# Substitutions in a minibinder against ribosomal protein uS2

The target is small ribosomal subunit protein uS2 from Prochlorococcus marinus.

Target sequence: MAVVSLSEMMEAGAHFGHQTRRWNPKMSKYIYCARNGVHIIDLVKTALCMNNAYKWTRNAAKSGKRFLFVGTKKQASDVVAQEATRCGAAYVNQRWLGGMLTNWTTMKARIERLKDLERMESSGSIAMRPKKEAAVLRRELERLQKYLGGLKGMRRLPDVVVLVDQRRESNAVLEARKLDISLVSMLDTNCDPDLCEVPIPCNDDAVRSVQLILGRLADAINEGRKGSNAERKN

Starting binder: SIHLIRRVARTIDRLIRRMEKKPGQEEIIIWLIILKRAVSQEVPDWKSVIRLIIRKSGDRRLSRTLRRIHRILRRIIR

In silico complex, binder last:
């Protein structure tokens, strides 16, 4: 059984690329044809790539690899958080902050500050302060929760980054590549397949397409971790 | 069975041309294009694509032709 069926991908709109003028010629091997000025992605190749991506991701999870899901596009941000949480991965679904990976020491300190502020709020410590001071602390807490909430469980750099929109997330791509972190990426017709290790050619604008792909990758992570847990000894 | 696959592809092309004469058929046309690709590559998932097109189109003439294609392909592709 295929990991994703052609009918599932067709219903999700996974085959719709960008306007032909916005394409990257390196994606030509994943494009079937053009119609009405828009490329149609070859879903037969997407299915093959997804089978490979599923196996690769399951094996990485079985080996204990750590995953970070990255997708800051508004229509996909909730799906990114949902699917990452479901499989125990970290996520960035708001804005990528420069140095999130390459300046990990500073990022760890910011995550610890977030945890400190959460403890202060839950203990009632913030409520006991003067109104102006409490408002400043609560604004800082809200900001850190927004940008770093998905990183709270990440104690070390990830081994794998899963990308929704490679072009939009160019800073994350650059940082991951500098650190030799593996990239699993949805690739729309305007992307560069040479920048990722595990390509998945598909529409990255449709929320249903993003949910289908990330959902299957989260399933692969969960499956791989179940195999690892069954083999683990005390 | 190459000859039967080519005949099915030609039948799909005729369906596409007929749908192009009608307004509002672009999605069905694209799905027929994807079906043609699946058939030409002998991908076993062609059955799910035919079912989707029949379910979503509601066009009885299109559905009858696709059911005939389904019967032919079932004997050639697993």

All structures and outcomes here come from comparing computational predictions, not from measurements.

## Trial 1: R37H

The starting binder is the first reference. Its R37, on helix 2, rests against target Y32 and forms a salt bridge with target D42, close to the positive charge of target K45.

With histidine here, the design ranks higher and becomes the reference. H37 hydrogen-bonds to D42 and packs against Y32, D42 and V44 of the target. In this sequence, the benefit may come from a more compact side chain that still offers D42 a polar partner.

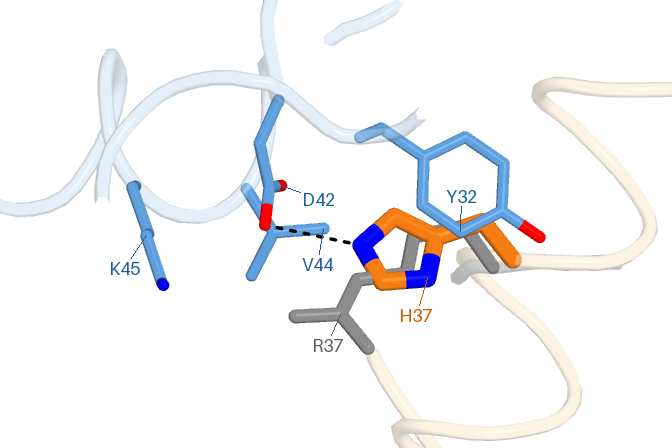
Binder R37H, with the old side chain in gray, the new one in orange, and target Y32, D42, V44 and K45 in blue. These views use one predicted model apiece and draw its polar contacts as dashes; a bond that most other predictions lack is treated as absent in the text.

## Trial 2: D45A

On helix 3, binder D45 sits against target S5 and L6 and hydrogen-bonds to the backbone of L6.

Replacing it with alanine is predicted to be strongly deleterious, so D45 stays. The binder can no longer be placed on the target with confidence. A methyl group cannot accept a hydrogen bond, and the loss of that bond probably removes an anchor.

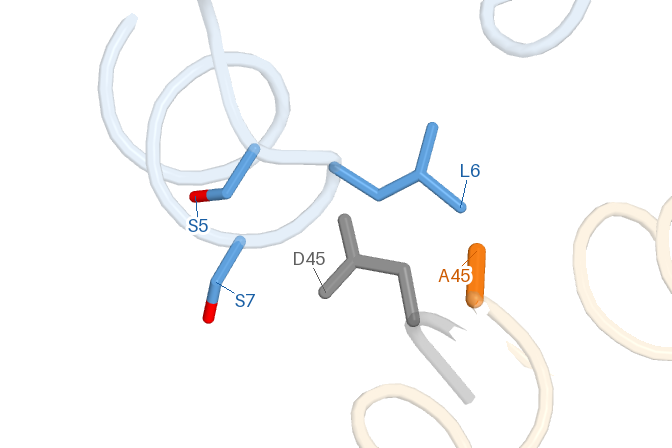
Binder D45A beside target S5, L6 and S7.

## Trial 3: I29V/D45N

Binder I29, which leans on target R35 from helix 2, shortens to valine. D45, the partner of the target's L6 backbone, becomes its uncharged counterpart, asparagine.

The pair comes out far behind in the prediction and is dropped. V29 only grazes R35, binder E26 stops packing against that arginine, and N45 merely brushes target V4, S5 and L6. Given the alanine result, position 45 is the likelier cause, though both patches lose contact.

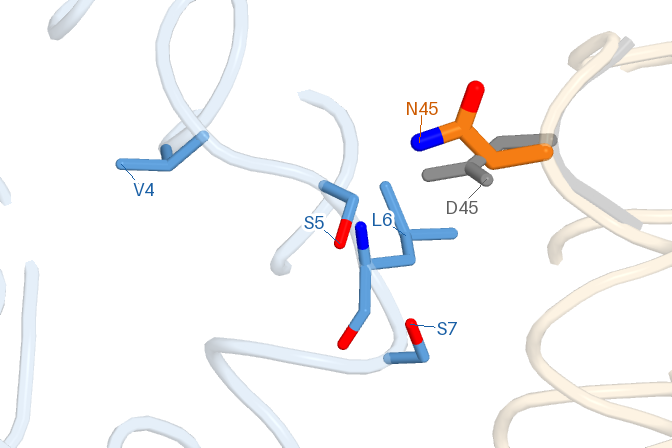
Binder D45N with target V4, S5, L6 and S7.

## Trial 4: I34M/D45Q

Binder I34, on helix 2, contacts target M10 and H15. It changes to methionine, while D45, next to target S5 and L6, changes to glutamine.

This variant ranks far lower, and the reference holds. M34 keeps M10 but trades H15 for target L43. Q45 reproduces the aspartate's contacts, hydrogen bond included, so contacts alone hardly explain the size of the drop. Position 45 may need a negative charge, position 34 may need isoleucine's shape, or both.

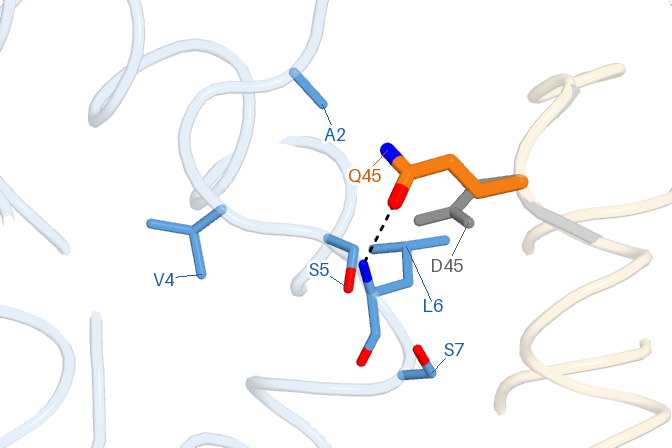
Binder D45Q among target A2, V4, S5, L6 and S7.

## Trial 5: I2R/I33M

Two binder isoleucines change. I2, on helix 1, has no lasting contact with the target, while I33, on helix 2, lies against target Y32.

The combination is predicted to be beneficial, and both substitutions enter the reference. M33 packs against target R35 and makes a backbone hydrogen bond to Y32, while R2 stays out of the interface. Binder S48 also shifts its hydrogen bond with target S7 to that residue's backbone. A flexible methionine may help the binder settle, but its effect cannot be separated from that of R2.

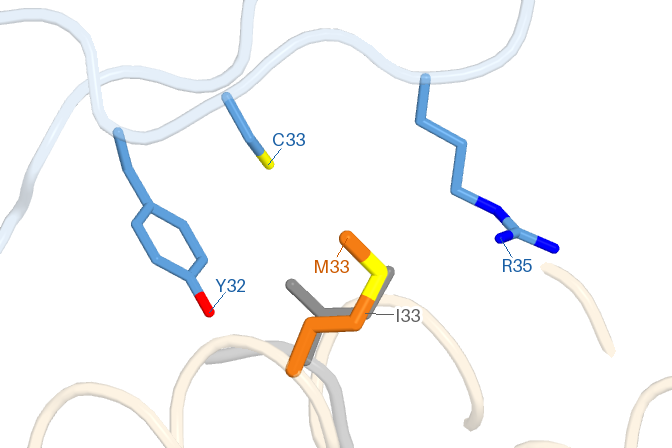
Binder I33M near target Y32, C33 and R35.

## Trial 6: W46Y/V49A

Both substitutions fall on the binder's helix 3. W46 makes no consistent target contact, and V49 touches target L6 and M10.

The new design comes out ahead in the prediction and takes over as the reference. Y46 skims L6, A49 retains only M10, and binder I34 now reaches target L43. A smaller residue at 49 could let the neighboring hydrophobic surfaces fit together better, although the tyrosine may also contribute.

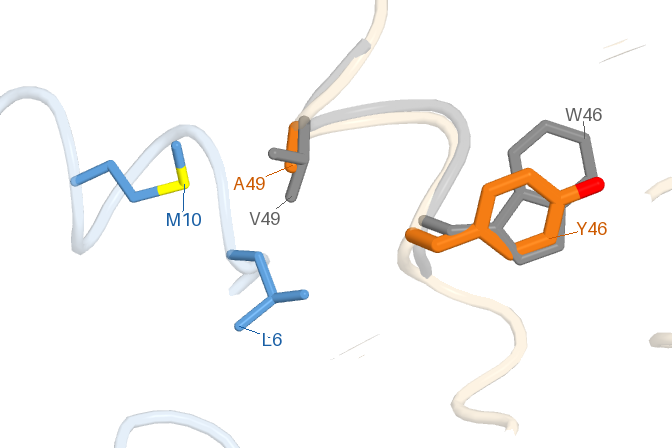
Binder V49A and W46Y with target L6 and M10.

## Trial 7: E20Q/H37T

Binder E20, on helix 1, forms a salt bridge with target R35. H37 hydrogen-bonds to target D42 and also contacts target Y32 and V44.

With glutamine and threonine in their places, the design ranks lower and is set aside. Q20 hardly meets R35, T37 keeps only V44, and binder M33 exchanges its hydrogen bond to Y32 for simple packing. Glutamine lacks the charge for a salt bridge, and threonine is probably too short to reach D42. Either loss could account for the result.

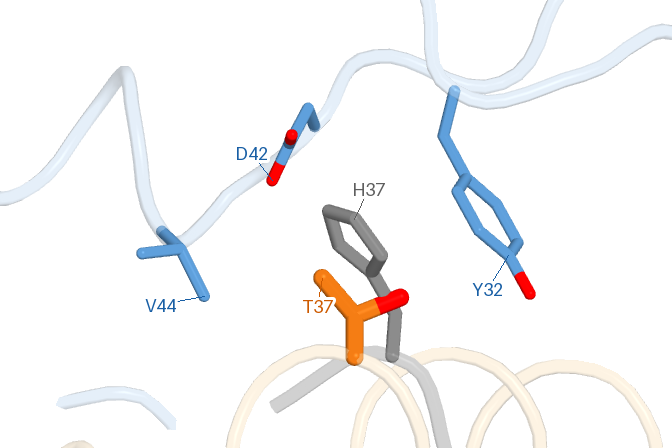
Binder H37T facing target Y32, D42 and V44.

## Trial 8: I29W/L52T

In the current reference, binder I29 makes only glancing contact with target R35. L52, on helix 3, lies across target S7, M10 and E11.

Tryptophan at 29 with threonine at 52 is predicted to be deleterious, and neither is kept. W29 packs against R35, but binder E26 and I30 lose their contacts with it. T52 hydrogen-bonds to S7 and E11 and still touches M10. The large ring may displace its neighbors, or the new hydrogen bonds may be a poor exchange for leucine's nonpolar surface.

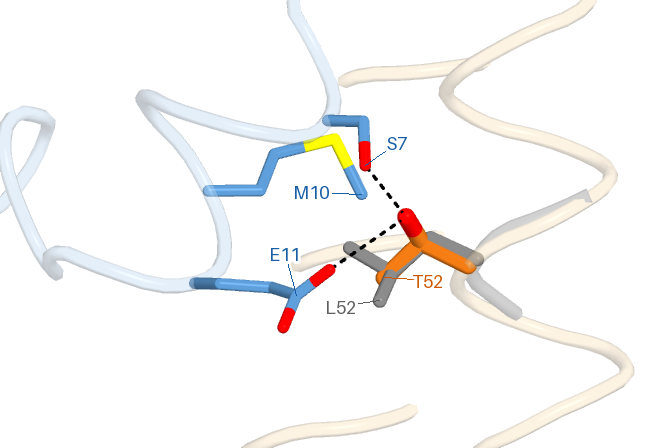
Binder L52T alongside target S7, M10 and E11.

## Trial 9: E26D/A49L

Binder E26, on helix 2, packs and forms a salt bridge with target R35, and hydrogen-bonds to target N36. It shortens to aspartate, while A49, against target M10, grows to leucine.

The prediction puts this pair far behind, leaving the reference in place. D26 preserves both polar links but not the packing. L49 touches target L6 as well as M10, and binder I34 moves from target L43 to I40. Bulk at 49 may push the hydrophobic patch out of register, which would agree with trial 6, but E26D could share the blame.

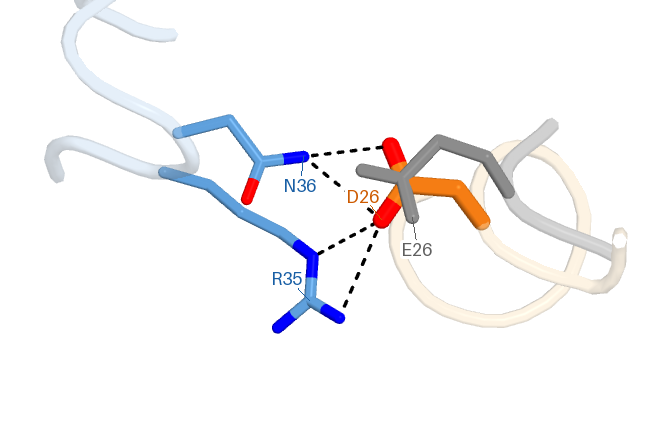
Binder E26D next to target R35 and N36.

## Trial 10: W31F/M33I

On helix 2, binder W31 rests on target M10 and becomes phenylalanine. M33, which touches target R35 and has a backbone hydrogen bond to target Y32, returns to isoleucine.

Together they are predicted to be neutral, so the reference is unchanged. F31 still covers M10, and I33 contacts Y32 and R35 without the hydrogen bond. The salt bridge from binder K56 to target E11 also disappears. A smaller ring seems adequate at 31, and methionine does not look essential at 33.

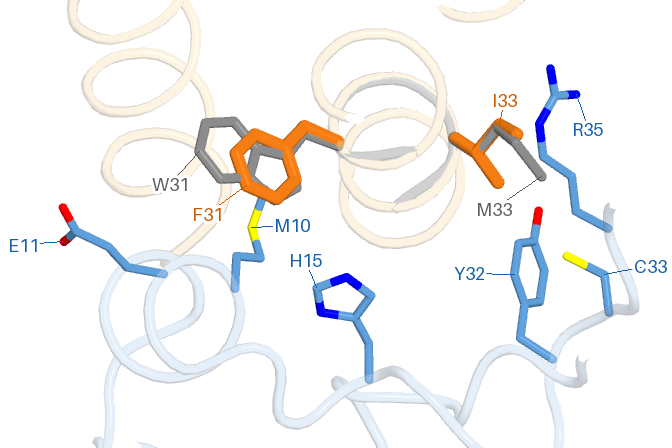
Binder M33I and W31F with target M10, E11, H15, Y32, C33 and R35.

## Trial 11: E20W/I34V

Tryptophan replaces binder E20, a salt-bridge partner of target R35. Valine replaces I34, which nestles among target M10, H15 and L43.

The result ranks far lower and is discarded. W20 scarcely reaches R35, and V34 holds on to M10 alone, although binder W31 gains a hydrogen bond to the M10 backbone. Valine is one carbon smaller than isoleucine and plausibly underfills this site, but the missing salt bridge may matter too.

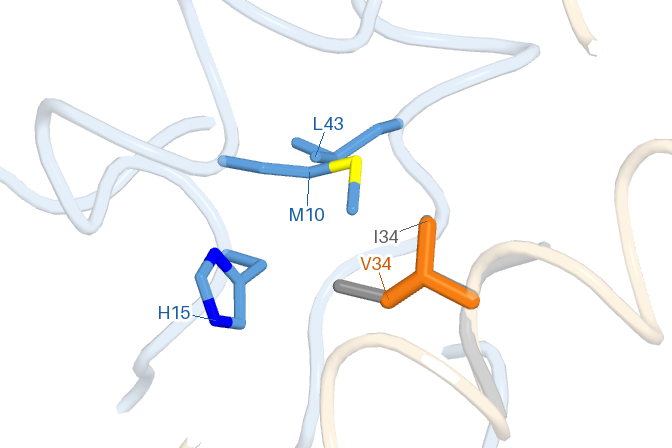
Binder I34V with target M10, H15 and L43.

## Trial 12: A9I/H37N

Binder A9, on helix 1 with no regular target contact, becomes isoleucine. H37, set against target Y32, D42 and V44, becomes asparagine.

This variant ranks about level with the reference and is not carried forward. I9 remains outside the interface. N37 keeps the Y32 contact and the hydrogen bond to D42, while binder Q41 picks up D42 and V44. Unlike threonine, asparagine appears able to take over histidine's polar role.

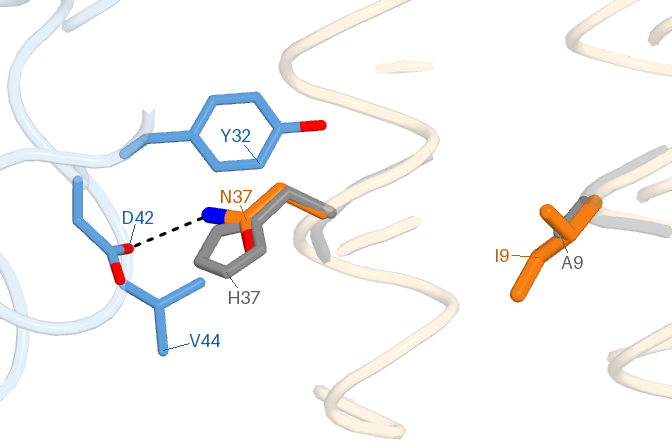
Binder H37N and A9I, shown with target Y32, D42 and V44.

## Trial 13: H37R/P44K

Binder H37, hydrogen-bonded to target D42, reverts to arginine. Binder P44, on helix 3 and without a stable target contact, becomes lysine.

The pair comes out roughly even in the prediction, and the reference stands. K44 finds no steady partner, while R37 restores the salt bridge to D42 and again sits near target K45. The contacts do not explain why trial 1 is not simply reversed. P44K or the substitutions adopted since may compensate, so the nearby like charge is evidently not always a net cost.

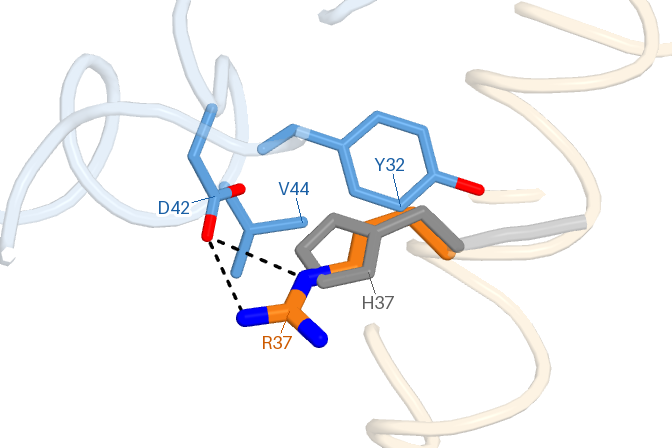
Binder H37R beside target Y32, D42 and V44.

## Trial 14: E26K

This substitution reverses the charge of binder E26, which pairs with target R35 and hydrogen-bonds to target N36.

The change is predicted to be neutral, and E26 is retained. K26 loses those interactions and only brushes N36, while binder I30 gains contact with target I40. The salt bridge may be worth little, as is common where water competes for the charges, or the new packing may offset its loss. This tolerance makes A49L the stronger suspect in trial 9.

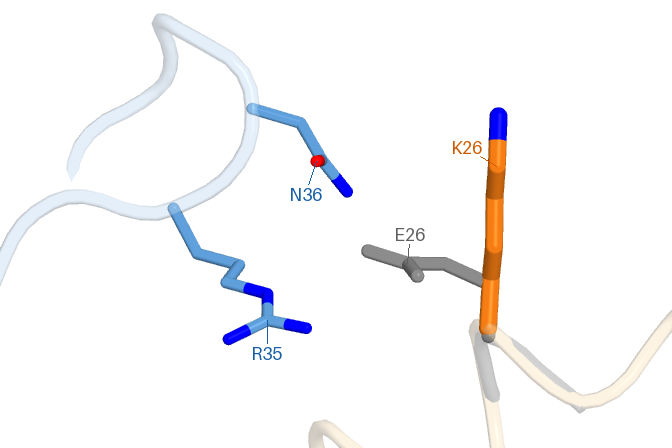
Binder E26K near target R35 and N36.

## Trial 15: W31Y/A38V

Binder W31, against target M10, changes to tyrosine. Further along helix 2, A38, in faint contact with target L6 and V44, changes to valine.

The design ranks about the same as the reference and does not replace it. Y31 packs against M10 and hydrogen-bonds to its backbone, V38 meets L6, and binder I30 loses target R35. As with phenylalanine, an aromatic ring over M10 seems to be enough.

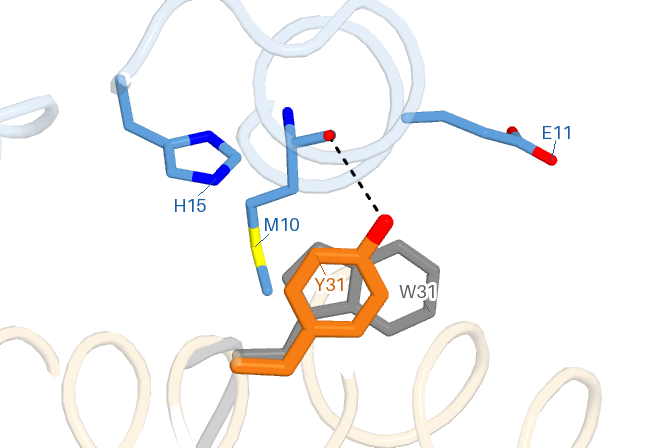
Binder W31Y with target M10, E11 and H15.

## The best design: I2R/I33M/R37H/W46Y/V49A

The reference set in trial 6 is the best overall. It ranks far higher than the starting binder, and its interface is predicted with confidence.

Final binder: SRHLIRRVARTIDRLIRRMEKKPGQEEIIIWLMILKHAVSQEVPDYKSAIRLIIRKSGDRRLSRTLRRIHRILRRIIR

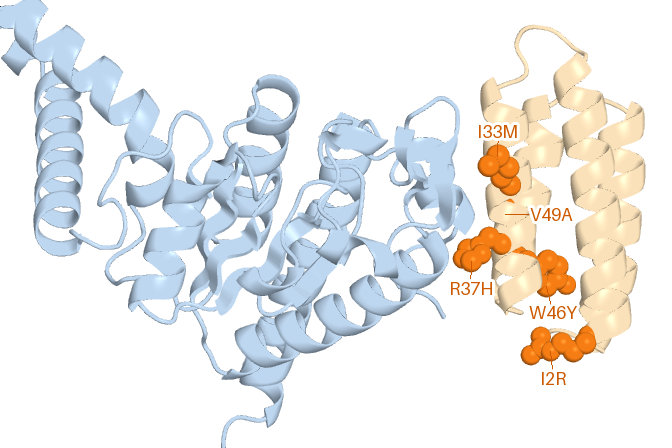
The whole final complex, with the target in pale blue, the binder in pale orange, and side chains that differ from the start as orange spheres.

## What this target wants from a binder

The predictions favor a hydrophobic center in which binder W31, I34, A49 and L52 surround target M10, with binder I30 on target F16. They point to an aromatic ring at 31, isoleucine at 34, a small side chain at 49 and leucine at 52. Designs with valine or methionine at 34, leucine at 49 or threonine at 52 all rank lower, though each carries a second substitution.

The clearest preference is for aspartate at binder position 45, bonded to the backbone of target L6. Avoid alanine there; the variants with asparagine or glutamine also fall far behind. Binder position 37 appears to need a polar side chain that reaches target D42. Histidine, asparagine and arginine all do, while threonine does not.

Around target R35, binder position 33 accepts methionine or isoleucine, and E26 tolerates even a charge reversal. It is safer to keep binder E20 and I29, since every pair that replaces either ranks lower. At the other edge, binder R55 and K56 pair with target E11. Throughout, the predictions favor a well-fitted center and specific polar anchors over simply adding contacts.